# Fitting an antibody to UPF0235 protein A2945_00530

The target is the bacterial UPF0235 protein A2945_00530. Its site combines a helix end and the following loop with nearby strands and both ends of the chain shown.

Target sequence: MKIFVRVKPNAKEERVEKIDPPQGRAGEPHFKVSVKEPPTEGRANWAVERIIGKHFGVPPSRVRIVSGRASREKIVEIM

Starting antibody Fv: VH: QVQLVQSGAEVKKPGASVKVSCKAFGYTFTIYIIHWVRQAPGQGLEWVGWISPSIDFANYAQKFQGRVTMTRDTSISTAYMELSRLRSDDTAVYYCARLDIDKLALDIWGQGTMVTVSS VL: DIQMTQSPSSVSASVGDRVTIACRASESIGKDLNWYQQRPGKAPQLLIYAASKLQSGVPSRFSGSGSGTDFTLTINSLQPEDFATYYCQQYNSLAWTFGGGTKLEIK

The predicted pose of the binder on its target:
């Protein structure tokens, strides 16, 4: 299952929100993911994997960022 | 005294829809995923899908895609499963169950709701 | 979908017996396997998670083993309350599947 994620690093609270796709109504589901971690070198990515796993009921090892690891806009695969 | 309490038995005709409720007691409803599992009379368990109440997102078994909708109302700690275009082979007991994320297993089950589809 | 095959489909045994129930996955699932017990007319209950770990409150006469494709539930010294149907279930994929069940009956 693939999802699109927009990351907000340095947030006051951890949060996952379902959002509308930026280009309309088609395609994979989109989420805004707020993490407390800074945007530096894997910290935000690790936090994204952890919090997505929590809300989708899978361990973090089954959450893979398949595109946009250095971007706030990511494609994430949940296996 | 954690428990899931489901709505009562239903009798439906082919082509109708049914909506089963699952009310949570004794825990924070929004932090636990709810799975739905059905069991036809004399048969085994069949996974229907899950809903994440915190993000209002559901994932369905392929067999039910297009006929099932899972929703929730967080103000009353209740999950719902709606199955449309019913047919006789949808006759089953429908269970809701809570996912324990640390175990990745269904630790608390509702009592079940019998849905009978007959002409 | 990952198919889960349980054997036998039913077994007759006496109080005090040792029983083993097998569960086979159509592809490797690591240890991503749970066992549930369902007594007649009741909802299922979690027995074993992660192939071998006992749920809180489950008697030590129950044990689970295996990894990959072959898994076993063992009940040592059967008690009257153990006569039930047992289901394995995999969560290795997002599409969960259950085994067909093994009904344990009194001889």
């Amino acid at each position: 299952m693939k999802i699109f994620v927009r990351v907000k690093p340095n947030a006051k609270e951890e949060r996952v929100e379902k959002i509308d796709p930026p280009q309309g109504r088609a395609g994979e589901p989109h989420f805004k993911v707020s993490v407390k971690e800074p945007p530096t070198e894997g910290r935000a990515n690790w936090a994204v994997e952890r919090i997505i796993g929590k809300h989708f009921g899978v361990p973090p090892s089954r959450v893979r960022i398949v595109s946009g690891r250095a971007s706030r806009e990511k494609i994430v695969e949940i296996m | 005294q954690v428990q899931l309490v489901q709505s009562g038995a239903e009798v439906k005709k082919p082509g109708a829809s049914v909506k089963v409720s699952c009310k949570a007691f004794g825990y924070t409803f929004t932090i636990y995923i709810i799975h739905w599992v059905r069991q036809a009379p004399g048969q085994g368990l069949e996974w229907v899908g899950w809903i994440s109440p915190s993000i209002d997102f559901a994932n369905y078994a392929q067999k039910f895609q297009g006929r099932v909708t899972m929703t929730r109302d967080t103000s009353i700690s209740t999950a719902y499963m709606e199955l449309s275009r019913l047919r006789s082979d949808d006759t089953a007991v429908y269970y809701c169950a809570r996912l324990d994320i640390d175990k990745l297993a269904l630790d608390i089950w509702g009592q079940g709701t019998m849905v009978t589809v007959s002409s | 979908d990952i198919q889960m095959t349980q054997s036998p489909s039913s077994v007759s045994a006496s109080v005090g017996d040792r029983v083993t129930i097998a569960c086979r996955a159509s592809e490797s699932i690591g240890k991503d396997l749970n066992w549930y017990q369902q007594r007649p007319g009741k909802a299922p209950q979690l027995l074993i998670y992660a192939a071998s770990k006992l749920q809180s409150g489950v008697p030590s006469r129950f044990s689970g083993s295996g990894s990959g494709t072959d898994f076993t539930l063992t009940i040592n010294s059967l008690q009257p309350e153990d006569f039930a149907t047992y289901y394995c279930q995999q969560y290795n994929s997002l599409a969960w599947t259950f085994g067909g069940g093994t009904k344990l009956e009194i001889k």

All structures here are computed, and the binding outcomes drawn from them are predictions, not measurements. Antibody residues carry HC (heavy chain) or LC (light chain) and are numbered sequentially along each chain; unprefixed residues belong to the target. Each candidate modifies the running best, initially the starting Fv, and only predicted gains carry forward.

## The surface around M1, F56 and R62

Problem 1. HC F57 rests against M1, P29, F31 and F56, while the LC N92 backbone hydrogen-bonds to R62. What does HC F57K with LC N92D do?

Solution. The predicted loss is large, and no reliable pose emerges. Lysine probably suits this nonpolar patch poorly, though the two substitutions are not separated.

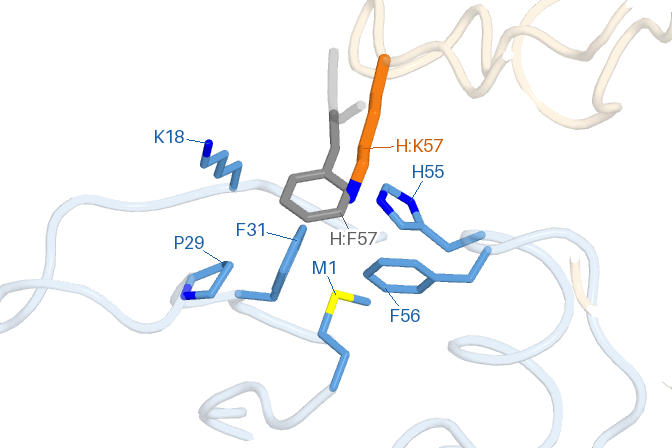
HC F57K, old side chain gray and new orange, is shown with target residues in blue, including M1, P29, F31 and F56. Each close-up shows one of several predicted models, with close polar atoms joined by dashes; the discussion ignores those that don't recur across predictions.

Problem 2. HC I31 has no steady target contact, and HC N59 grazes M1. How does HC I31V/N59H fare?

Solution. The modelled interface improves, making this the running best. HC V31 still lacks steady contact and HC H59 only brushes M1, so the contacts do not explain why.

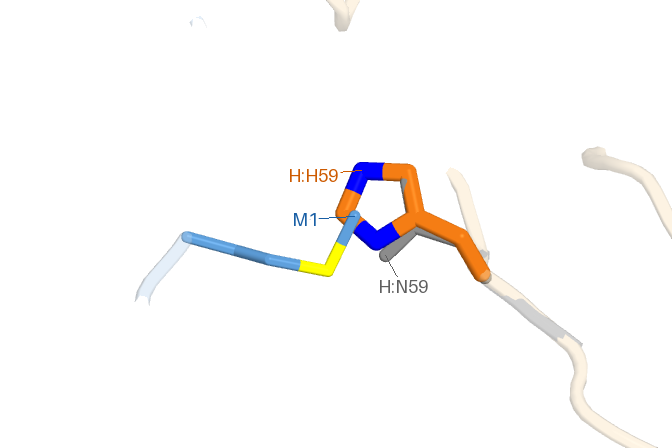
HC N59H is shown beside target M1.

Problem 3. HC L99 lies against G57, HC K103 has no steady partner, and LC S93 skims R62 and M79. What follows from HC L99H/K103S with LC S93V?

Solution. The set is predicted to destabilize the complex severely. Without a dependable pose, the cause cannot be traced to one substitution.

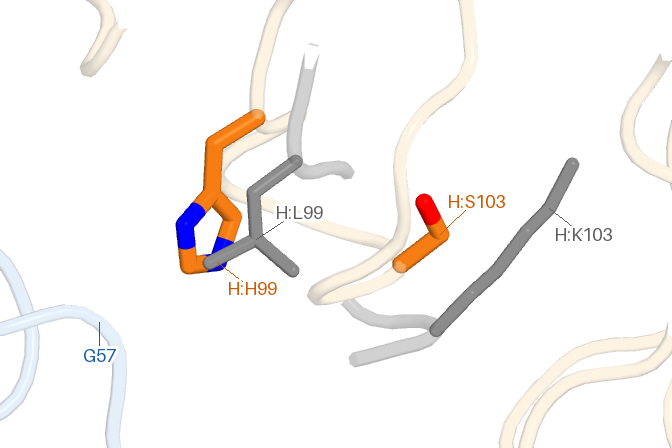
HC L99H/K103S is shown with target G57.

Problem 4. HC F57 covers the patch around F31, HC H59 brushes M1, and the LC Y91 backbone hydrogen-bonds to R62. What about HC F57E/H59Y with LC Y91Q?

Solution. The modelled interface deteriorates sharply, leaving the antibody's placement uncertain. One plausible contributor is the cost of burying glutamate among nonpolar side chains.

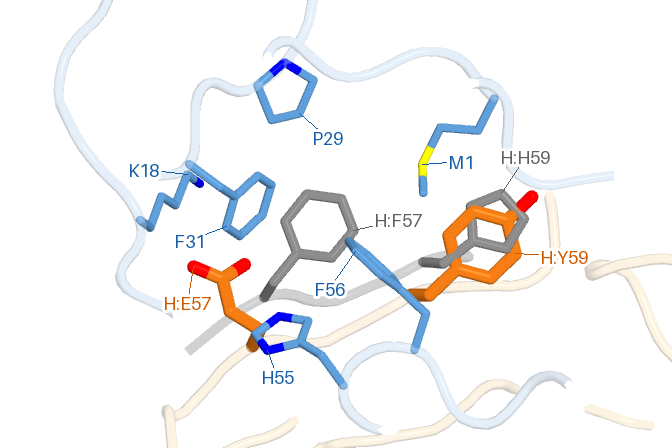
HC F57E/H59Y is shown with target residues including M1, P29, F31 and F56.

Problem 5. HC I33 touches F56, HC S54 hydrogen-bonds to H55, and LC S93 skims R62 and M79. How does HC I33S/S54G with LC S93W compare?

Solution. It brings a large predicted loss and no trustworthy pose. The smaller HC residues may give up packing and a hydrogen bond, while tryptophan may crowd its surroundings.

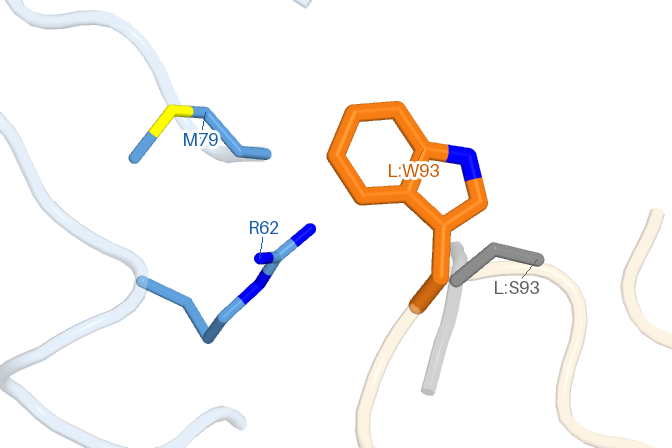
LC S93W is shown with target R62 and M79.

Problem 6. HC F57 covers the F31 patch, LC D32 forms a salt bridge with R62, and LC L94 contacts M1, I78 and M79. What results from HC F57V with LC D32K/L94W?

Solution. A large predicted loss follows, with no settled placement. Lysine could repel R62, valine may underfill the patch, and tryptophan may be too bulky.

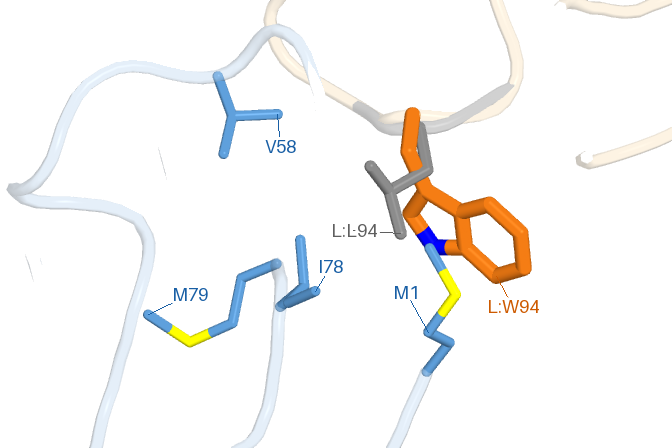
LC L94W, laid onto the earlier design's pose, is shown with target M1, V58, I78 and M79.

## The G57 loop and the target's chain ends

Problem 7. HC L99 meets G57, the LC Y91 backbone bonds to R62, and LC W96 has no steady contact. What does HC L99H with LC Y91F/W96V do?

Solution. It is predicted to stabilize the complex and becomes the running best. HC H99 stays against G57 and adds a hydrogen bond to its backbone, while LC F91 keeps the bond to R62. HC W50 gains M1 and HC I101 gains V58, but LC N92 loses its bond to R62 and LC L94 leaves M79.

Glycine's accessible backbone plausibly suits histidine's polar ring. Yet HC L99H also appears in candidate 3, so the accompanying substitutions matter.

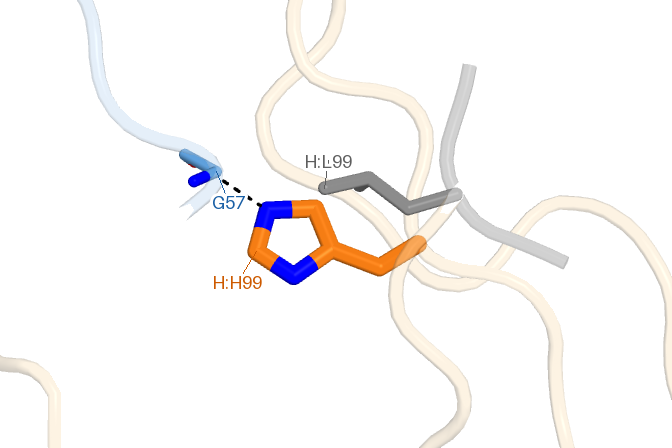
HC L99H is shown beside target G57.

Problem 8. HC I33 touches F56, LC S93 grazes R62, and LC L94 contacts M1 and I78. How does HC I33L with LC S93V/L94S fare?

Solution. This is a predicted gain, and all three substitutions carry forward. HC L33 reaches both F56 and G57, LC V93 nestles against V58 and I78, and LC S94 hydrogen-bonds to the M1 backbone. HC L104 gains V58, while HC I55 loses a contact with F31 and LC F91 its bond to R62.

The LC neighbors seem to trade roles, valine taking over nonpolar packing and serine supplying a polar bond. With LC S93V also accepted, candidate 3's loss may reflect HC K103S or the different context.

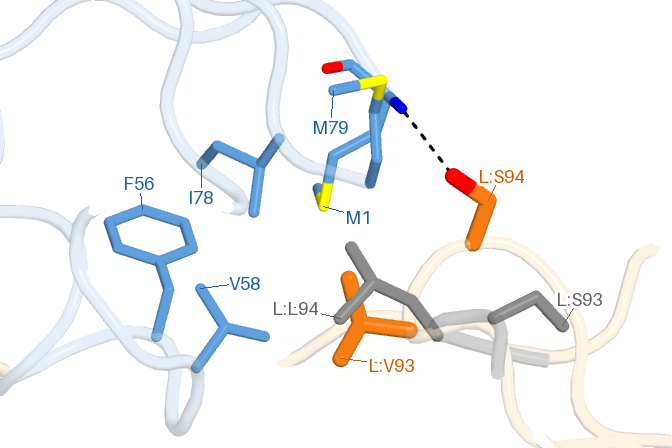
LC S93V/L94S is shown with target residues including M1, V58 and I78.

Problem 9. HC L33 contacts F56 and G57, and HC H59 now leans on M1. What happens when HC L33I/H59N restores the starting residues?

Solution. The modelled interface deteriorates. Both positions keep their partners, but HC F57 loses M1. Side-chain shape may influence how that ring sits, though neither reversal is tested alone.

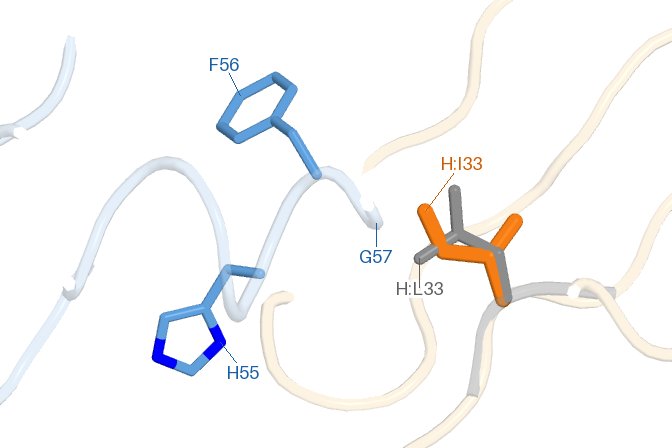
HC L33I is shown with target H55, F56 and G57.

Problem 10. HC H59 contacts M1, HC L104 covers V58 and P59, and LC V93 meets V58 and I78. What comes of HC H59R/L104D with LC V93K?

Solution. The predicted loss is large, and the pose is unresolved. Three charges arrive at largely nonpolar contacts, where shedding their water is probably costly.

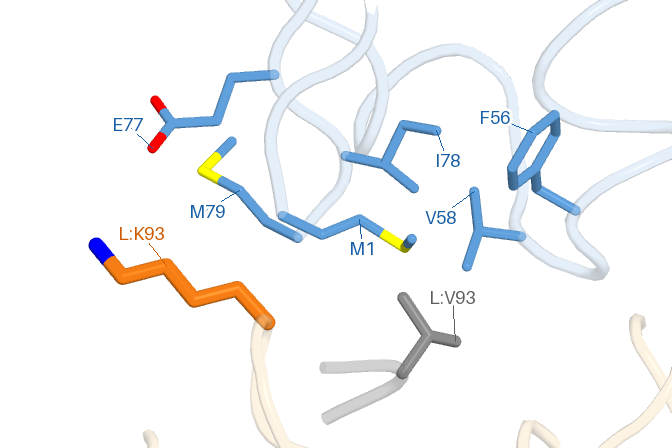
LC V93K, laid onto the earlier design's pose, is shown with target residues including V58, E77 and I78.

## The heavy-chain loops around H55 and F56

Problem 11. HC I55 touches V16, H55 and F56, and LC V93 touches V58 and I78. How does HC I55W with LC V93W compare?

Solution. The pair is predicted to destabilize the complex greatly, with no credible pose. Both positions remain hydrophobic, so excess bulk at one or both is a likely cause.

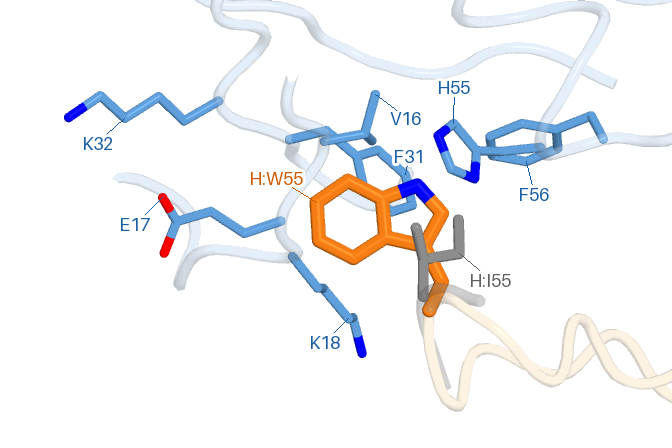
HC I55W, laid onto the earlier design's pose, is shown with target residues including V16, H55 and F56.

Problem 12. HC Y32 lacks steady contact, HC H59 meets M1, and HC H99 hydrogen-bonds to G57. What does HC Y32I/H59N/H99Y do?

Solution. The modelled interface deteriorates greatly. All three positions keep their contact patterns, and LC V93 gains M1, but HC L104 loses V58 and P59. The larger HC Y99 may displace its loop, or HC Y32 may have provided internal support.

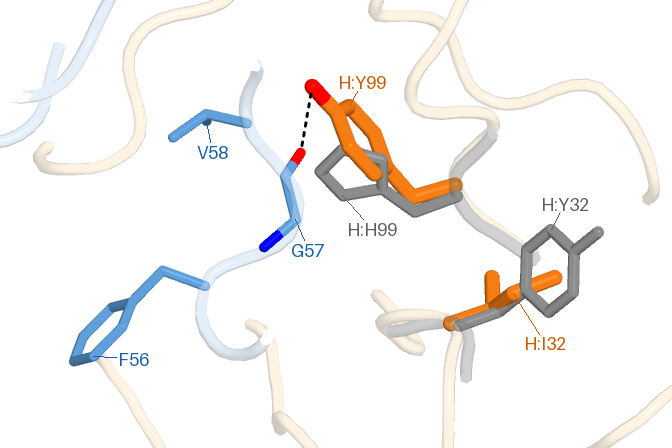
HC Y32I/H99Y is shown with target F56, G57 and V58.

Problem 13. HC S52 hydrogen-bonds to the H55 backbone, and HC I101 lies along G57 and V58. What follows from HC S52L/I101M?

Solution. A large predicted loss results. HC L52 touches H55 and F56 without the bond, and HC M101 contacts K54 and G57. HC S54 and HC I55 both lose H55, although the latter gains F31, and HC L33 loses G57. Leucine may disrupt the close polar fit around H55, with methionine possibly contributing.

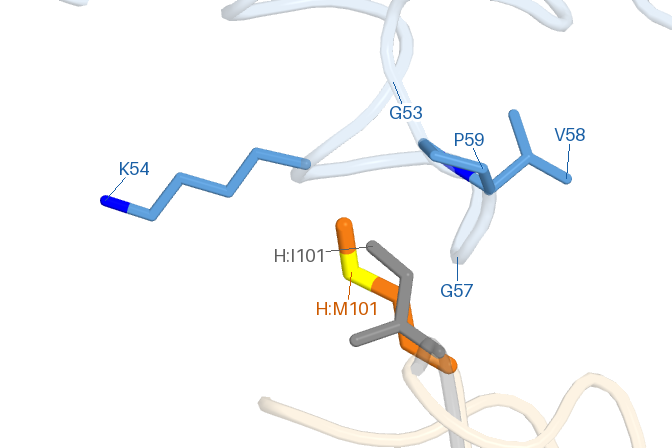
HC I101M is shown with target residues including K54, G57 and V58.

Problem 14. HC F57 contacts M1, K18, P29, F31 and F56, HC L104 covers V58 and P59, and LC S94 bonds to M1. What about HC F57P/L104N with LC S94T?

Solution. The predicted loss is severe, with no reliable placement. Two hydrophobic contacts probably suffer, and proline may also distort its loop.

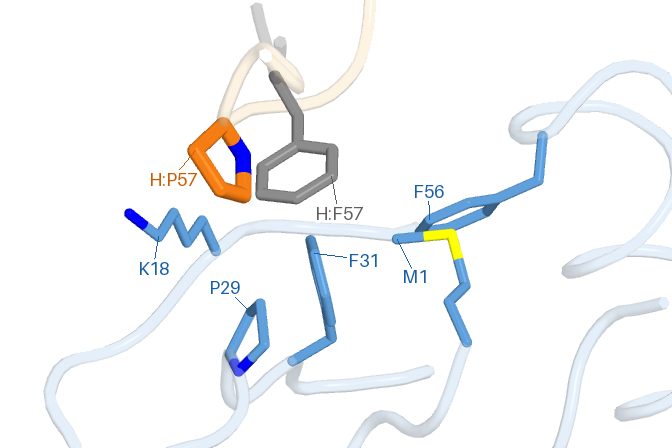
HC F57P, laid onto the earlier design's pose, is shown with target M1, K18, P29, F31 and F56.

Problem 15. With HC F57 against K18 and the F31 patch, and HC L104 against V58 and P59, how does HC F57E/L104N fare?

Solution. It is predicted to destabilize the complex strongly, and no dependable pose forms. Any attraction between glutamate and K18 seems unable to offset replacing two nonpolar side chains.

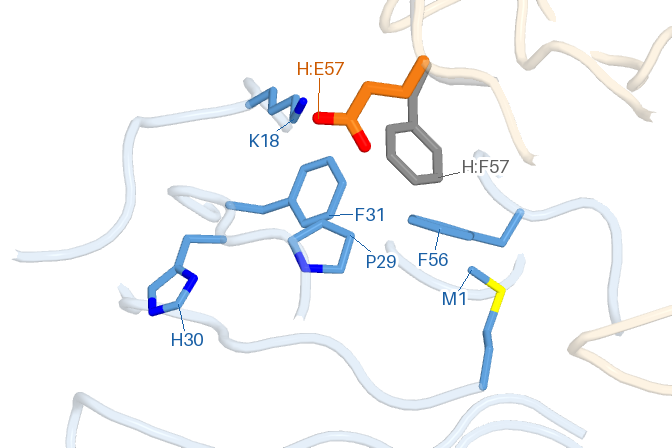
HC F57E, laid onto the earlier design's pose, is shown with target residues including K18, F31 and F56.

Problem 16. HC W50 lies against M1 and F56, and HC H99 hydrogen-bonds to G57. What results from HC W50V/H99N?

Solution. The modelled interface deteriorates sharply. HC V50 makes no steady contact, and HC N99 only grazes G57. LC V93 also loses I78, and LC S94 its bond to M1. The shorter side chains probably cannot span the gap.

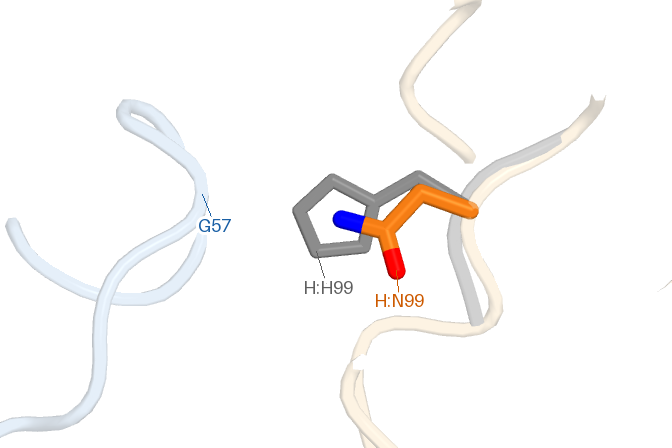
HC H99N is shown with target G57, the old binder laid onto the new pose.

## The whole interface

Candidate 8 is the overall best, a large predicted gain over the start with a confidently modelled interface. It carries HC I31V/I33L/N59H/L99H and LC Y91F/S93V/L94S/W96V.

Final sequence: VH: QVQLVQSGAEVKKPGASVKVSCKAFGYTFTVYLIHWVRQAPGQGLEWVGWISPSIDFAHYAQKFQGRVTMTRDTSISTAYMELSRLRSDDTAVYYCARHDIDKLALDIWGQGTMVTVSS VL: DIQMTQSPSSVSASVGDRVTIACRASESIGKDLNWYQQRPGKAPQLLIYAASKLQSGVPSRFSGSGSGTDFTLTINSLQPEDFATYYCQQFNVSAVTFGGGTKLEIK

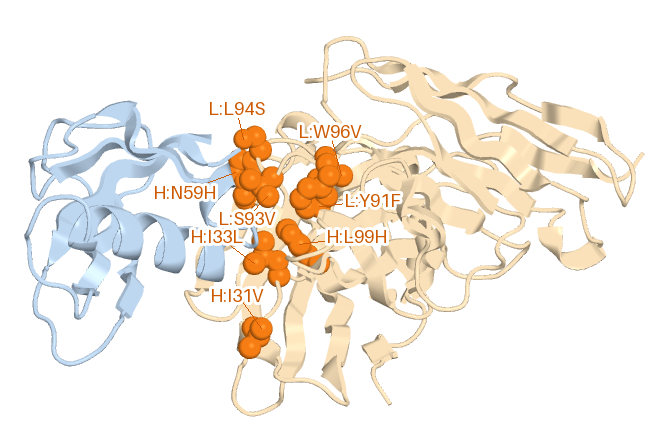
The final complex shows the target in pale blue and the binder in pale orange, with side chains that differ from the start as orange spheres.

Because substitutions come in groups, preferences at single positions remain inferences. The predictions favor aromatic HC W50 and HC F57 over M1 and F56, with HC H59 beside M1. Around them, they favor medium-sized aliphatic side chains: HC L33 and HC I55 by F56, and HC I101, HC L104 and LC V93 around V58.

The favored polar residues have specific partners: small HC S52 and HC S54 at H55, HC H99 at the G57 backbone, LC S94 at the M1 backbone, and acidic LC D32 opposite R62. The models argue against charges on the nonpolar patches, shrinking the aromatic anchors, tryptophan at HC position 55 or LC position 93, and a positive charge facing R62.